# Substitutions in a minibinder against carbon monoxide dehydrogenase

The target is carbon monoxide dehydrogenase from Chloroflexota.

Target sequence: MQFSGSQIIAAPIEKVWSFLSDVNNVAGCAPGFQSLEVLGDEHWKAIISVGVGPVKAKFNLDVTRPEMREPEFMAVKARGKAPGSAADLSGEMHLSKDGEEQTKMDWSAQVTISGTIASVGGRLINGTAEKMTNQFFTCLKTKLQEPETTPASE

Starting binder sequence: NSKEEFFKEIYEEAAELFIKAMEKIAKEIAKGKKPSIENIMRLIIALRVMIIASSKEGREYLEKWLNQ

Predicted starting complex, target first:
């Protein structure tokens, strides 16, 4: 399954890159996130609980970031296991300037689901993945943008 | 309408997966084995999706959940 999107973030590219480079900021936006364990340089284990229609599964994810080119490119790979099921994720994120105070983020991901959880069917899996993706990037965008109290220079 | 077609496709896909799980279990029994937990879980999950996709209440639950 393939997913992609674009976001305009009201922050300079250096701030966006710095924020996204800290895995703790990113993990906090994953729907169903429970814990993160550092295994090594650019290597983590994450535990995420996912619901797909009537089924809930707790995935143990082995996560790596195989490529980062500051401030414009980041890749991630994850391999997840749950009882009787598996998930594989490959994702990319591209940043570009959209003026001095805005950043364009273009992202794509490929996801493969196998095992017993795949018995919910591809339609429901796609819908779940789309919902989780929207929740994830909405959360990231919200955290990346500074709190709006009184914009001084609008 | 496209919503009815969407839930019909979910139901039909789950029904196909249910039949496939039954076929796997039948093969295990033909070999003198008890059904594996994995194949029983495939059967149960497909059935639960069929039930949810076939009722007004289940379809409303799925719509609400998917659009959160």
């Amino acid at each position: 399954m393939q997913f992609s999107g674009s976001q305009i973030i009201a922050a300079p590219i250096e701030k966006v890159w710095s924020f996204l480079s800290d895995v703790n900021n990113v993990a906090g936006c994953a729907p169903g996130f429970q814990s993160l364990e550092v295994l090594g340089d650019e290597h983590w284990k994450a535990i995420i609980s996912v619901g797909v229609g009537p089924v809930k599964a707790k995935f143990n994810l082995d996560v790596t970031r195989p490529e980062m080119r500051e401030p414009e490119f980041m890749a991630v790979k994850a391999r997840g296991k749950a009882p009787g099921s598996a998930a594989d994720l490959s994702g990319e994120m591209h940043l570009s300037k959209d003026g001095e105070e805005q950043t364009k983020m273009d992202w794509s991901a490929q996801v493969t689901i196998s095992g017993t959880i795949a018995s919910v069917g591809g339609r429901l899996i796609n819908g779940t993945a789309e919902k989780m993706t929207n929740q994830f990037f909405t959360c990231l965008k919200t955290k990346l943008q500074e709190p709006e109290t009184t914009p001084a220079s609008e | 309408n496209s919503k009815e077609e969407f839930f019909k496709e979910i139901y039909e896909e789950a029904a196909e997966l249910f039949i496939k799980a039954m076929e796997k279990i039948a093969k295990e029994i033909a070999k003198g084995k008890k059904p594996s937990i994995e194949n029983i879980m495939r059967l149960i999950i497909a059935l639960r999706v069929m039930i949810i996709a076939s009722s007004k209440e289940g379809r409303e639950y799925l719509e609400k959940w998917l659009n959160q």

All structures and effects on binding described here are computed predictions, not laboratory measurements.

## 1. Phe6→Met/Leu66→Phe

With Phe6→Met/Leu66→Phe, predicted association with the target seems to hold. Binder Met6 and Ile10 settle against target Arg123, which Phe6 only grazes, and Phe66 adds target Leu124 to the existing Gly127 contact. The extra packing brings no clear benefit, so the starting design remains the reference, the best design so far and the basis of the next mutant.

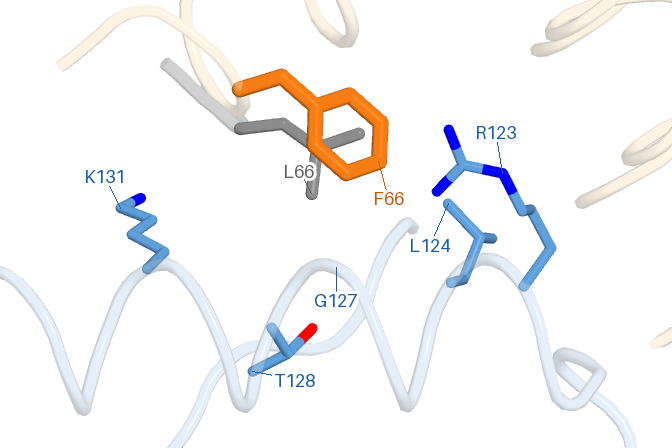
Leu66→Phe beside target Arg123, Leu124, Gly127, Thr128 and Lys131, with the old side chain gray, the new one orange and target residues blue. The close-ups each come from a single predicted structure, whose polar contacts are dashed; the text follows the consensus of the predictions, so the two can differ.

## 2. Glu9→Asn/Leu66→Thr

Against the reference, Glu9→Asn/Leu66→Thr ranks lower for predicted binding. Neutral Asn9 still touches target Arg123 but loses the salt bridge, while Thr66 stays on target Gly127. Binder Ile10 gains contact with Arg123, and Trp65 loses its backbone hydrogen bond to target Lys131. The missing charge pair is a plausible cause, though neither substitution is tested alone.

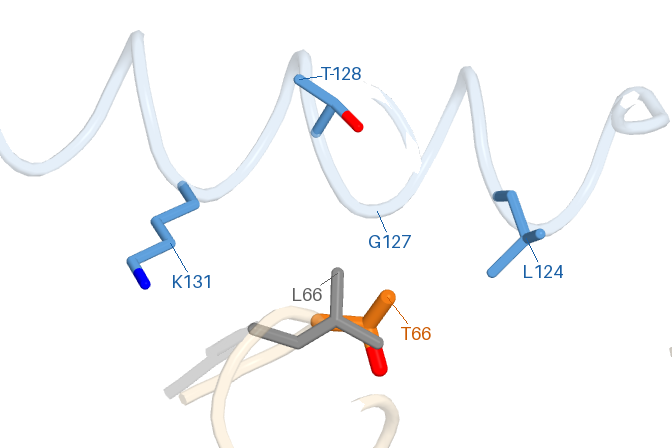
Leu66→Thr near target Leu124, Gly127, Thr128 and Lys131.

## 3. Arg48→Trp

Arg48→Trp is predicted to give a poorer binder than the reference. Arg48, on the binder's second helix, lies against target Pro54 and hydrogen-bonds to its backbone. Tryptophan keeps only the packing, which suggests that a large ring cannot make up for a well-placed donor at this loop.

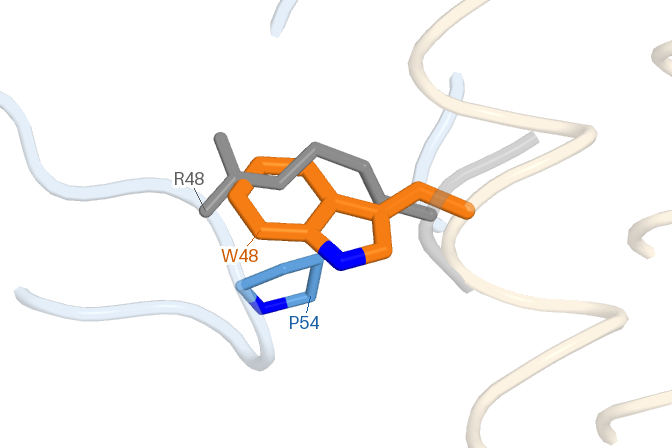
Arg48→Trp beside target Pro54.

## 4. Glu13→Lys

Glu13→Lys probably impairs binding severely, according to the prediction. Glu13, on the binder's first helix, touches target Gly121 and hydrogen-bonds to the backbone of Gly122 and Arg123. These two begin a helix, where exposed amide groups typically welcome a carboxylate and disfavor a positive charge. The mutant cannot be placed reliably, so this explanation is an inference.

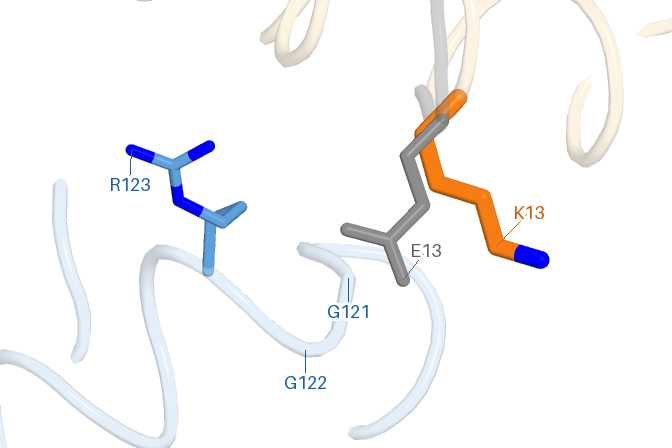
Glu13→Lys beside target Gly121, Gly122 and Arg123.

## 5. Trp65→Leu

After Trp65→Leu, computed affinity is essentially unchanged. On the binder's third helix, Leu65 trades the indole's contacts with target Gly51, Val52 and Thr128 for one with Gly53. The backbone hydrogen bond to target Lys131 survives, and binder Gln68 now touches that lysine. The large ring appears dispensable, but the reference stays.

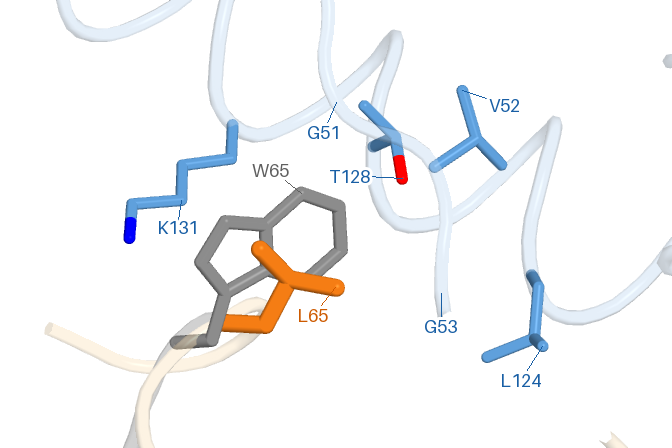
Trp65→Leu among target Gly51, Val52, Gly53, Leu124, Thr128 and Lys131.

## 6. Leu17→Phe/Leu62→Asn

With Leu17→Phe/Leu62→Asn, modelled association seems to deteriorate sharply. In the reference, Leu17 rests on target Ser119, and Leu62 brushes target Gly53 and Leu124. The mutant has no dependable binding geometry. A polar residue at 62 may disturb the binder's own packing, but the contacts do not establish this.

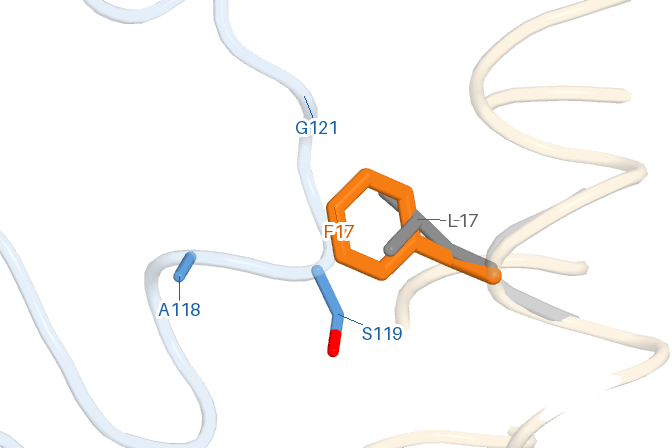
Leu17→Phe near target Ala118, Ser119 and Gly121.

## 7. Ile52→Glu/Leu66→Ala

Compared with the reference, Ile52→Glu/Leu66→Ala ranks far lower for predicted binding. Binder Ile52 normally covers target Pro54, and Leu66 covers target Gly127. Putting a charge at one nonpolar contact and shortening the other could each explain why no convincing complex emerges.

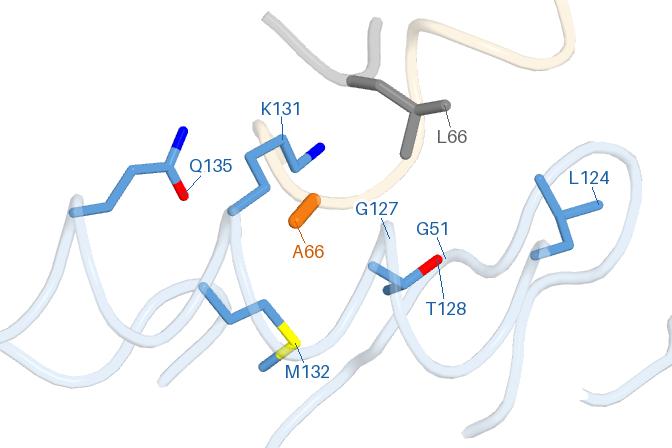
Leu66→Ala, laid onto the reference pose, near target Leu124, Gly127, Thr128 and Lys131.

## 8. Glu13→Ala

Glu13→Ala likely makes a poorer binder than the reference in the prediction. Alanine cannot supply the hydrogen bonds to target Gly122 and Arg123 and keeps no stable target contact. The loss is milder than with lysine, suggesting that removing the carboxylate costs something and introducing a long, positive side chain costs more.

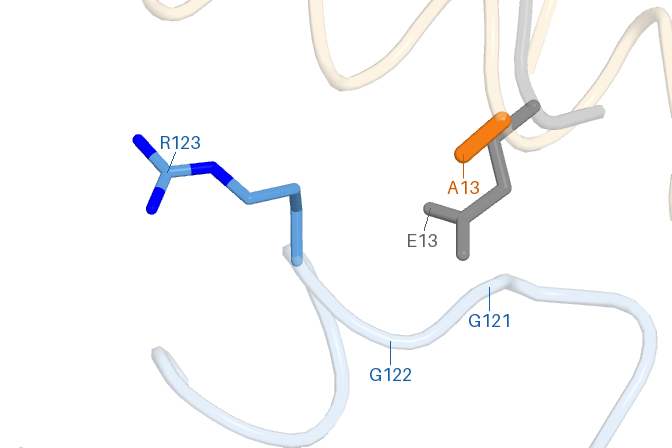
Glu13→Ala beside target Gly121, Gly122 and Arg123.

## 9. Ile10→Val/Glu13→Lys

Ile10→Val/Glu13→Lys is expected to impair binding greatly. Binder Ile10 only skims target Arg123, whereas Glu13 holds the target backbone there. The mutant's placement is uncertain, as with Glu13→Lys alone, so the lysine is probably enough to explain the result.

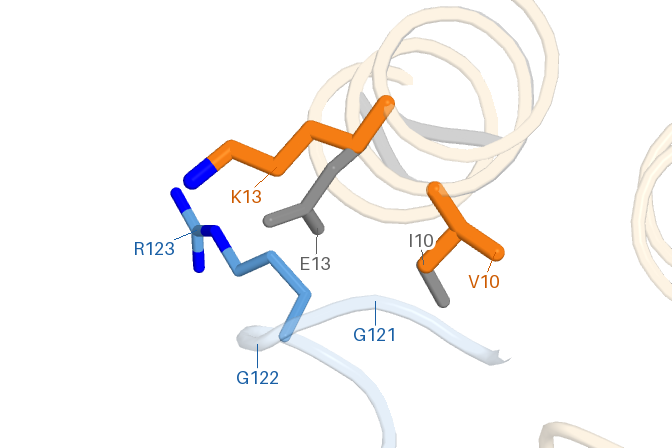
Ile10→Val/Glu13→Lys, laid onto the reference pose, beside target Gly121, Gly122 and Arg123.

## 10. Leu17→Val/Ile45→His

After Leu17→Val/Ile45→His, predicted affinity is much reduced, and no reliable complex is found. In the reference, Leu17 meets target Ser119, and Ile45 nestles among target Val55, Thr116, Ser119 and Val120. A polar imidazole probably suits this partly hydrophobic site poorly, although the shorter Val17 may contribute.

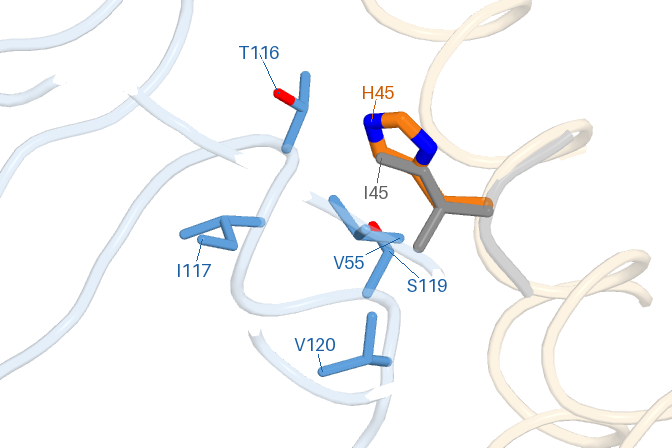
Ile45→His among target Val55, Thr116, Ile117, Ser119 and Val120.

## 11. Arg42→Leu

With Arg42→Leu, computed association seems to weaken drastically. Binder Arg42 lies along target Thr116 and Ser119, while the mutant's position is unresolved. A long side chain with a polar tip may suit these hydroxyl-bearing residues better than leucine, but the contacts alone do not explain so large a loss.

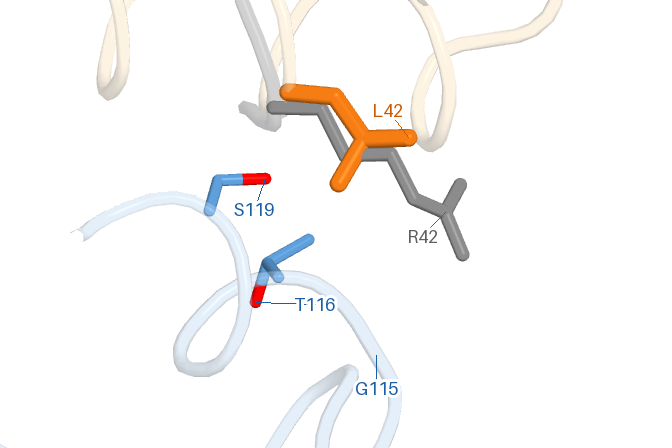
Arg42→Leu near target Gly115, Thr116 and Ser119.

## 12. Ile10→Asp

Benchmarked against the reference, Ile10→Asp ranks far lower for modelled binding. Ile10 makes only glancing contact with target Arg123. Aspartate could in principle pair with that arginine, yet the mutant has no trustworthy placement. It may bury a charge or repel the binder's nearby Glu9 and Glu13.

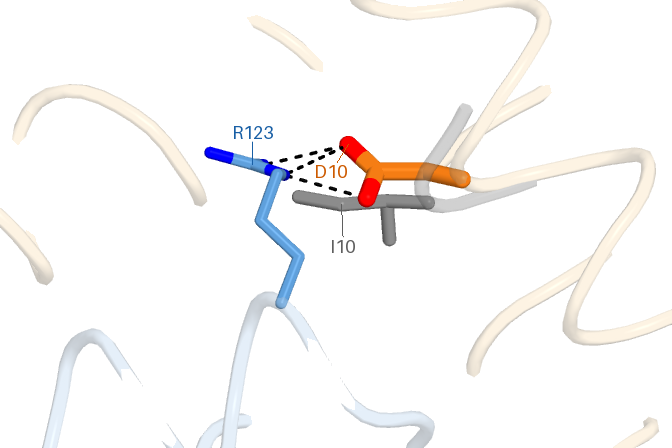
Ile10→Asp beside target Arg123.

## 13. Glu9→Tyr/Glu38→Ile

Glu9→Tyr/Glu38→Ile is predicted to give a much poorer binder, with no well-defined complex. Tyrosine cannot reproduce Glu9's salt bridge to target Arg123, while binder Glu38 hardly reaches target Thr116. Both mutants lacking Glu9 fare worse, which points to the salt bridge, though each carries a second substitution.

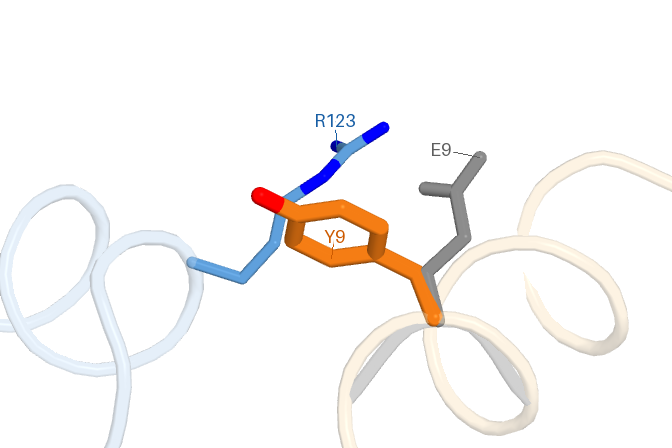
Glu9→Tyr, laid onto the reference pose, beside target Arg123.

## 14. Leu17→Phe/Leu62→Trp

Leu17→Phe/Leu62→Trp probably impairs binding, as modelled. Phe17 extends from target Ser119 to Ala118 and Gly121, and Trp62 presses on target Gly53 and Pro54, where leucine makes little contact. Binder Ile10 gains target Arg123, but Trp65 loses target Val52. The added bulk brings no net benefit. Since Phe17 also occurs in mutant 6, Asn62 appears more damaging than Trp62.

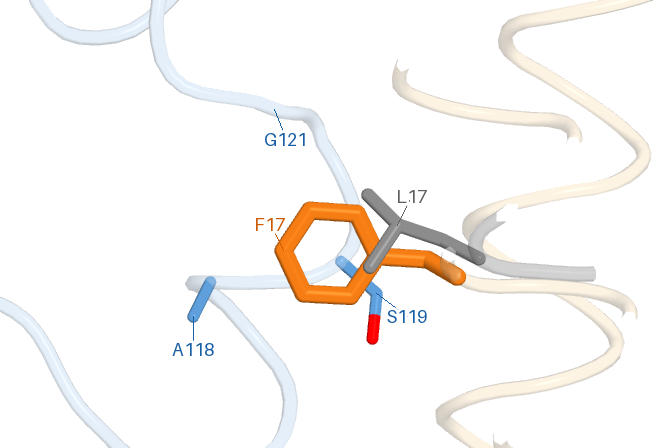
Leu17→Phe beside target Ala118, Ser119 and Gly121.

## 15. Leu17→Asn/Met41→Thr

After Leu17→Asn/Met41→Thr, predicted affinity improves. Asn17 keeps leucine's contact with target Ser119, and its amide adds a hydrogen bond to that residue's backbone. The smaller Thr41 stays on target Thr116, and binder Glu13 gains packing against target Arg123. Either substitution could help by matching this polar surface. Both are carried forward in the new reference.

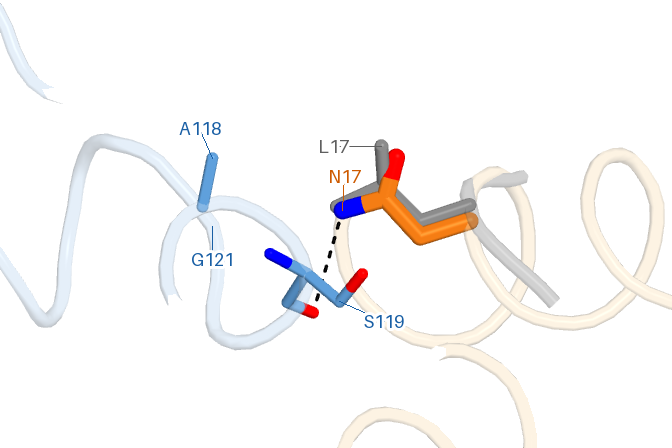
Leu17→Asn beside target Ala118, Ser119 and Gly121.

## 16. Ile52→Met

With Ile52→Met, modelled association seems to hold steady. Binder Met52 preserves the contact with target Pro54 and also reaches Gly53. Either hydrophobic side chain appears able to cover the proline ring, and the reference keeps isoleucine.

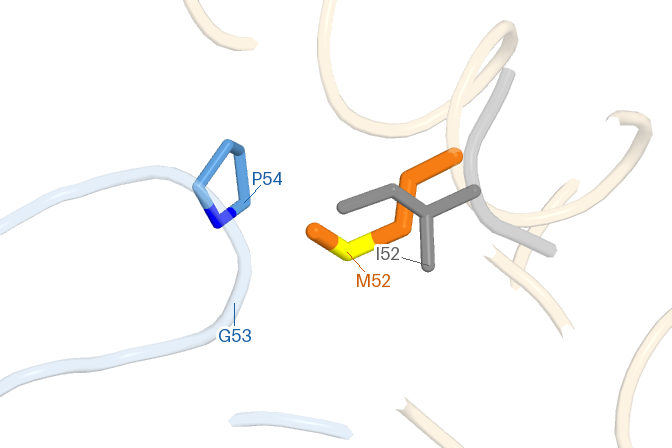
Ile52→Met beside target Gly53 and Pro54.

## 17. Ile10→Val/Asn17→Leu

Against the reference, Ile10→Val/Asn17→Leu ranks about equally for predicted binding. Val10 touches target Arg123 and Leu124, as Ile10 now does. Leu17 stays on target Ser119 without the hydrogen bond; binder Arg42 gains contact with that serine, and Glu13 loses its packing on target Arg123. The tie cautions against crediting Asn17 alone for mutant 15. The reference is unchanged.

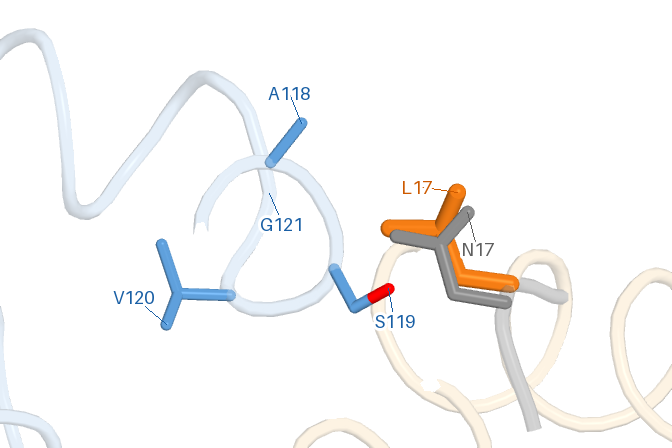
Asn17→Leu near target Ala118, Ser119, Val120 and Gly121.

## 18. Trp65→Gln

Trp65→Gln is predicted to give a better binder than the reference. Trp65 spreads over target Gly51, Val52, Gly53, Thr128 and Lys131, with a backbone hydrogen bond to the last. Gln65 instead touches target Gly53 and hydrogen-bonds to its backbone, and binder Tyr61 gains a bond to the same backbone. Since leucine only ties in mutant 5, these polar bonds are a likelier cause than smaller size. The substitution is kept.

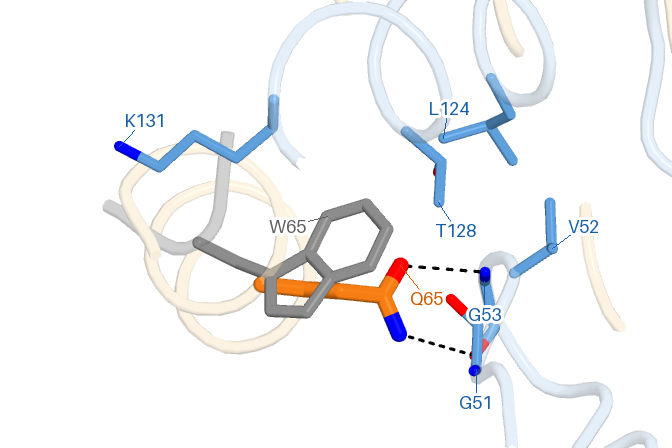
Trp65→Gln among target Gly51, Val52, Gly53, Leu124, Thr128 and Lys131.

## What the target wants from a binder

The best design carries Leu17→Asn/Met41→Thr/Trp65→Gln. It ranks far above the start for predicted binding, and its interface is modelled with confidence.

Final binder sequence: NSKEEFFKEIYEEAAENFIKAMEKIAKEIAKGKKPSIENITRLIIALRVMIIASSKEGREYLEKQLNQ

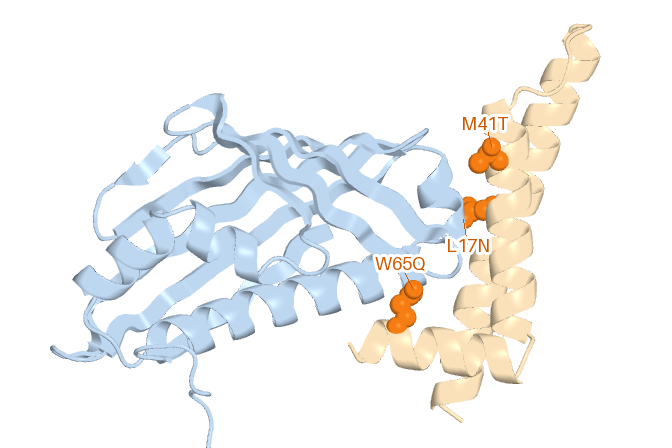
The final complex, with the target pale blue, the binder pale orange and side chains that differ from the start as orange spheres.

On the binder's first helix, the predictions favor Glu13 against the backbone of target Gly122 and Arg123, and probably Glu9 paired with Arg123. Position 10 suits an aliphatic residue, and position 17 accepts asparagine or leucine against target Ser119.

On the second helix, they favor Arg42 at target Thr116, with Thr41 alongside, and Arg48 bonded to the backbone of target Pro54. Binder Ile45, Val49 and Ile52 supply a nonpolar face for target Pro54, Val55, Val120 and Leu124; methionine also serves at 52, and Val49 is untested. On the third helix, they favor Gln65 and Tyr61 bonding to the backbone of target Gly53, with leucine or phenylalanine at 66 over target Gly127.

The predictions argue against lysine or alanine at binder position 13, aspartate at 10, leucine at 42 and tryptophan at 48. Polar residues at 45, 52 and 62 also look unfavorable, though only paired substitutions support this. Overall, they favor preserving or adding hydrogen bonds to the target's exposed backbone over simply adding bulk.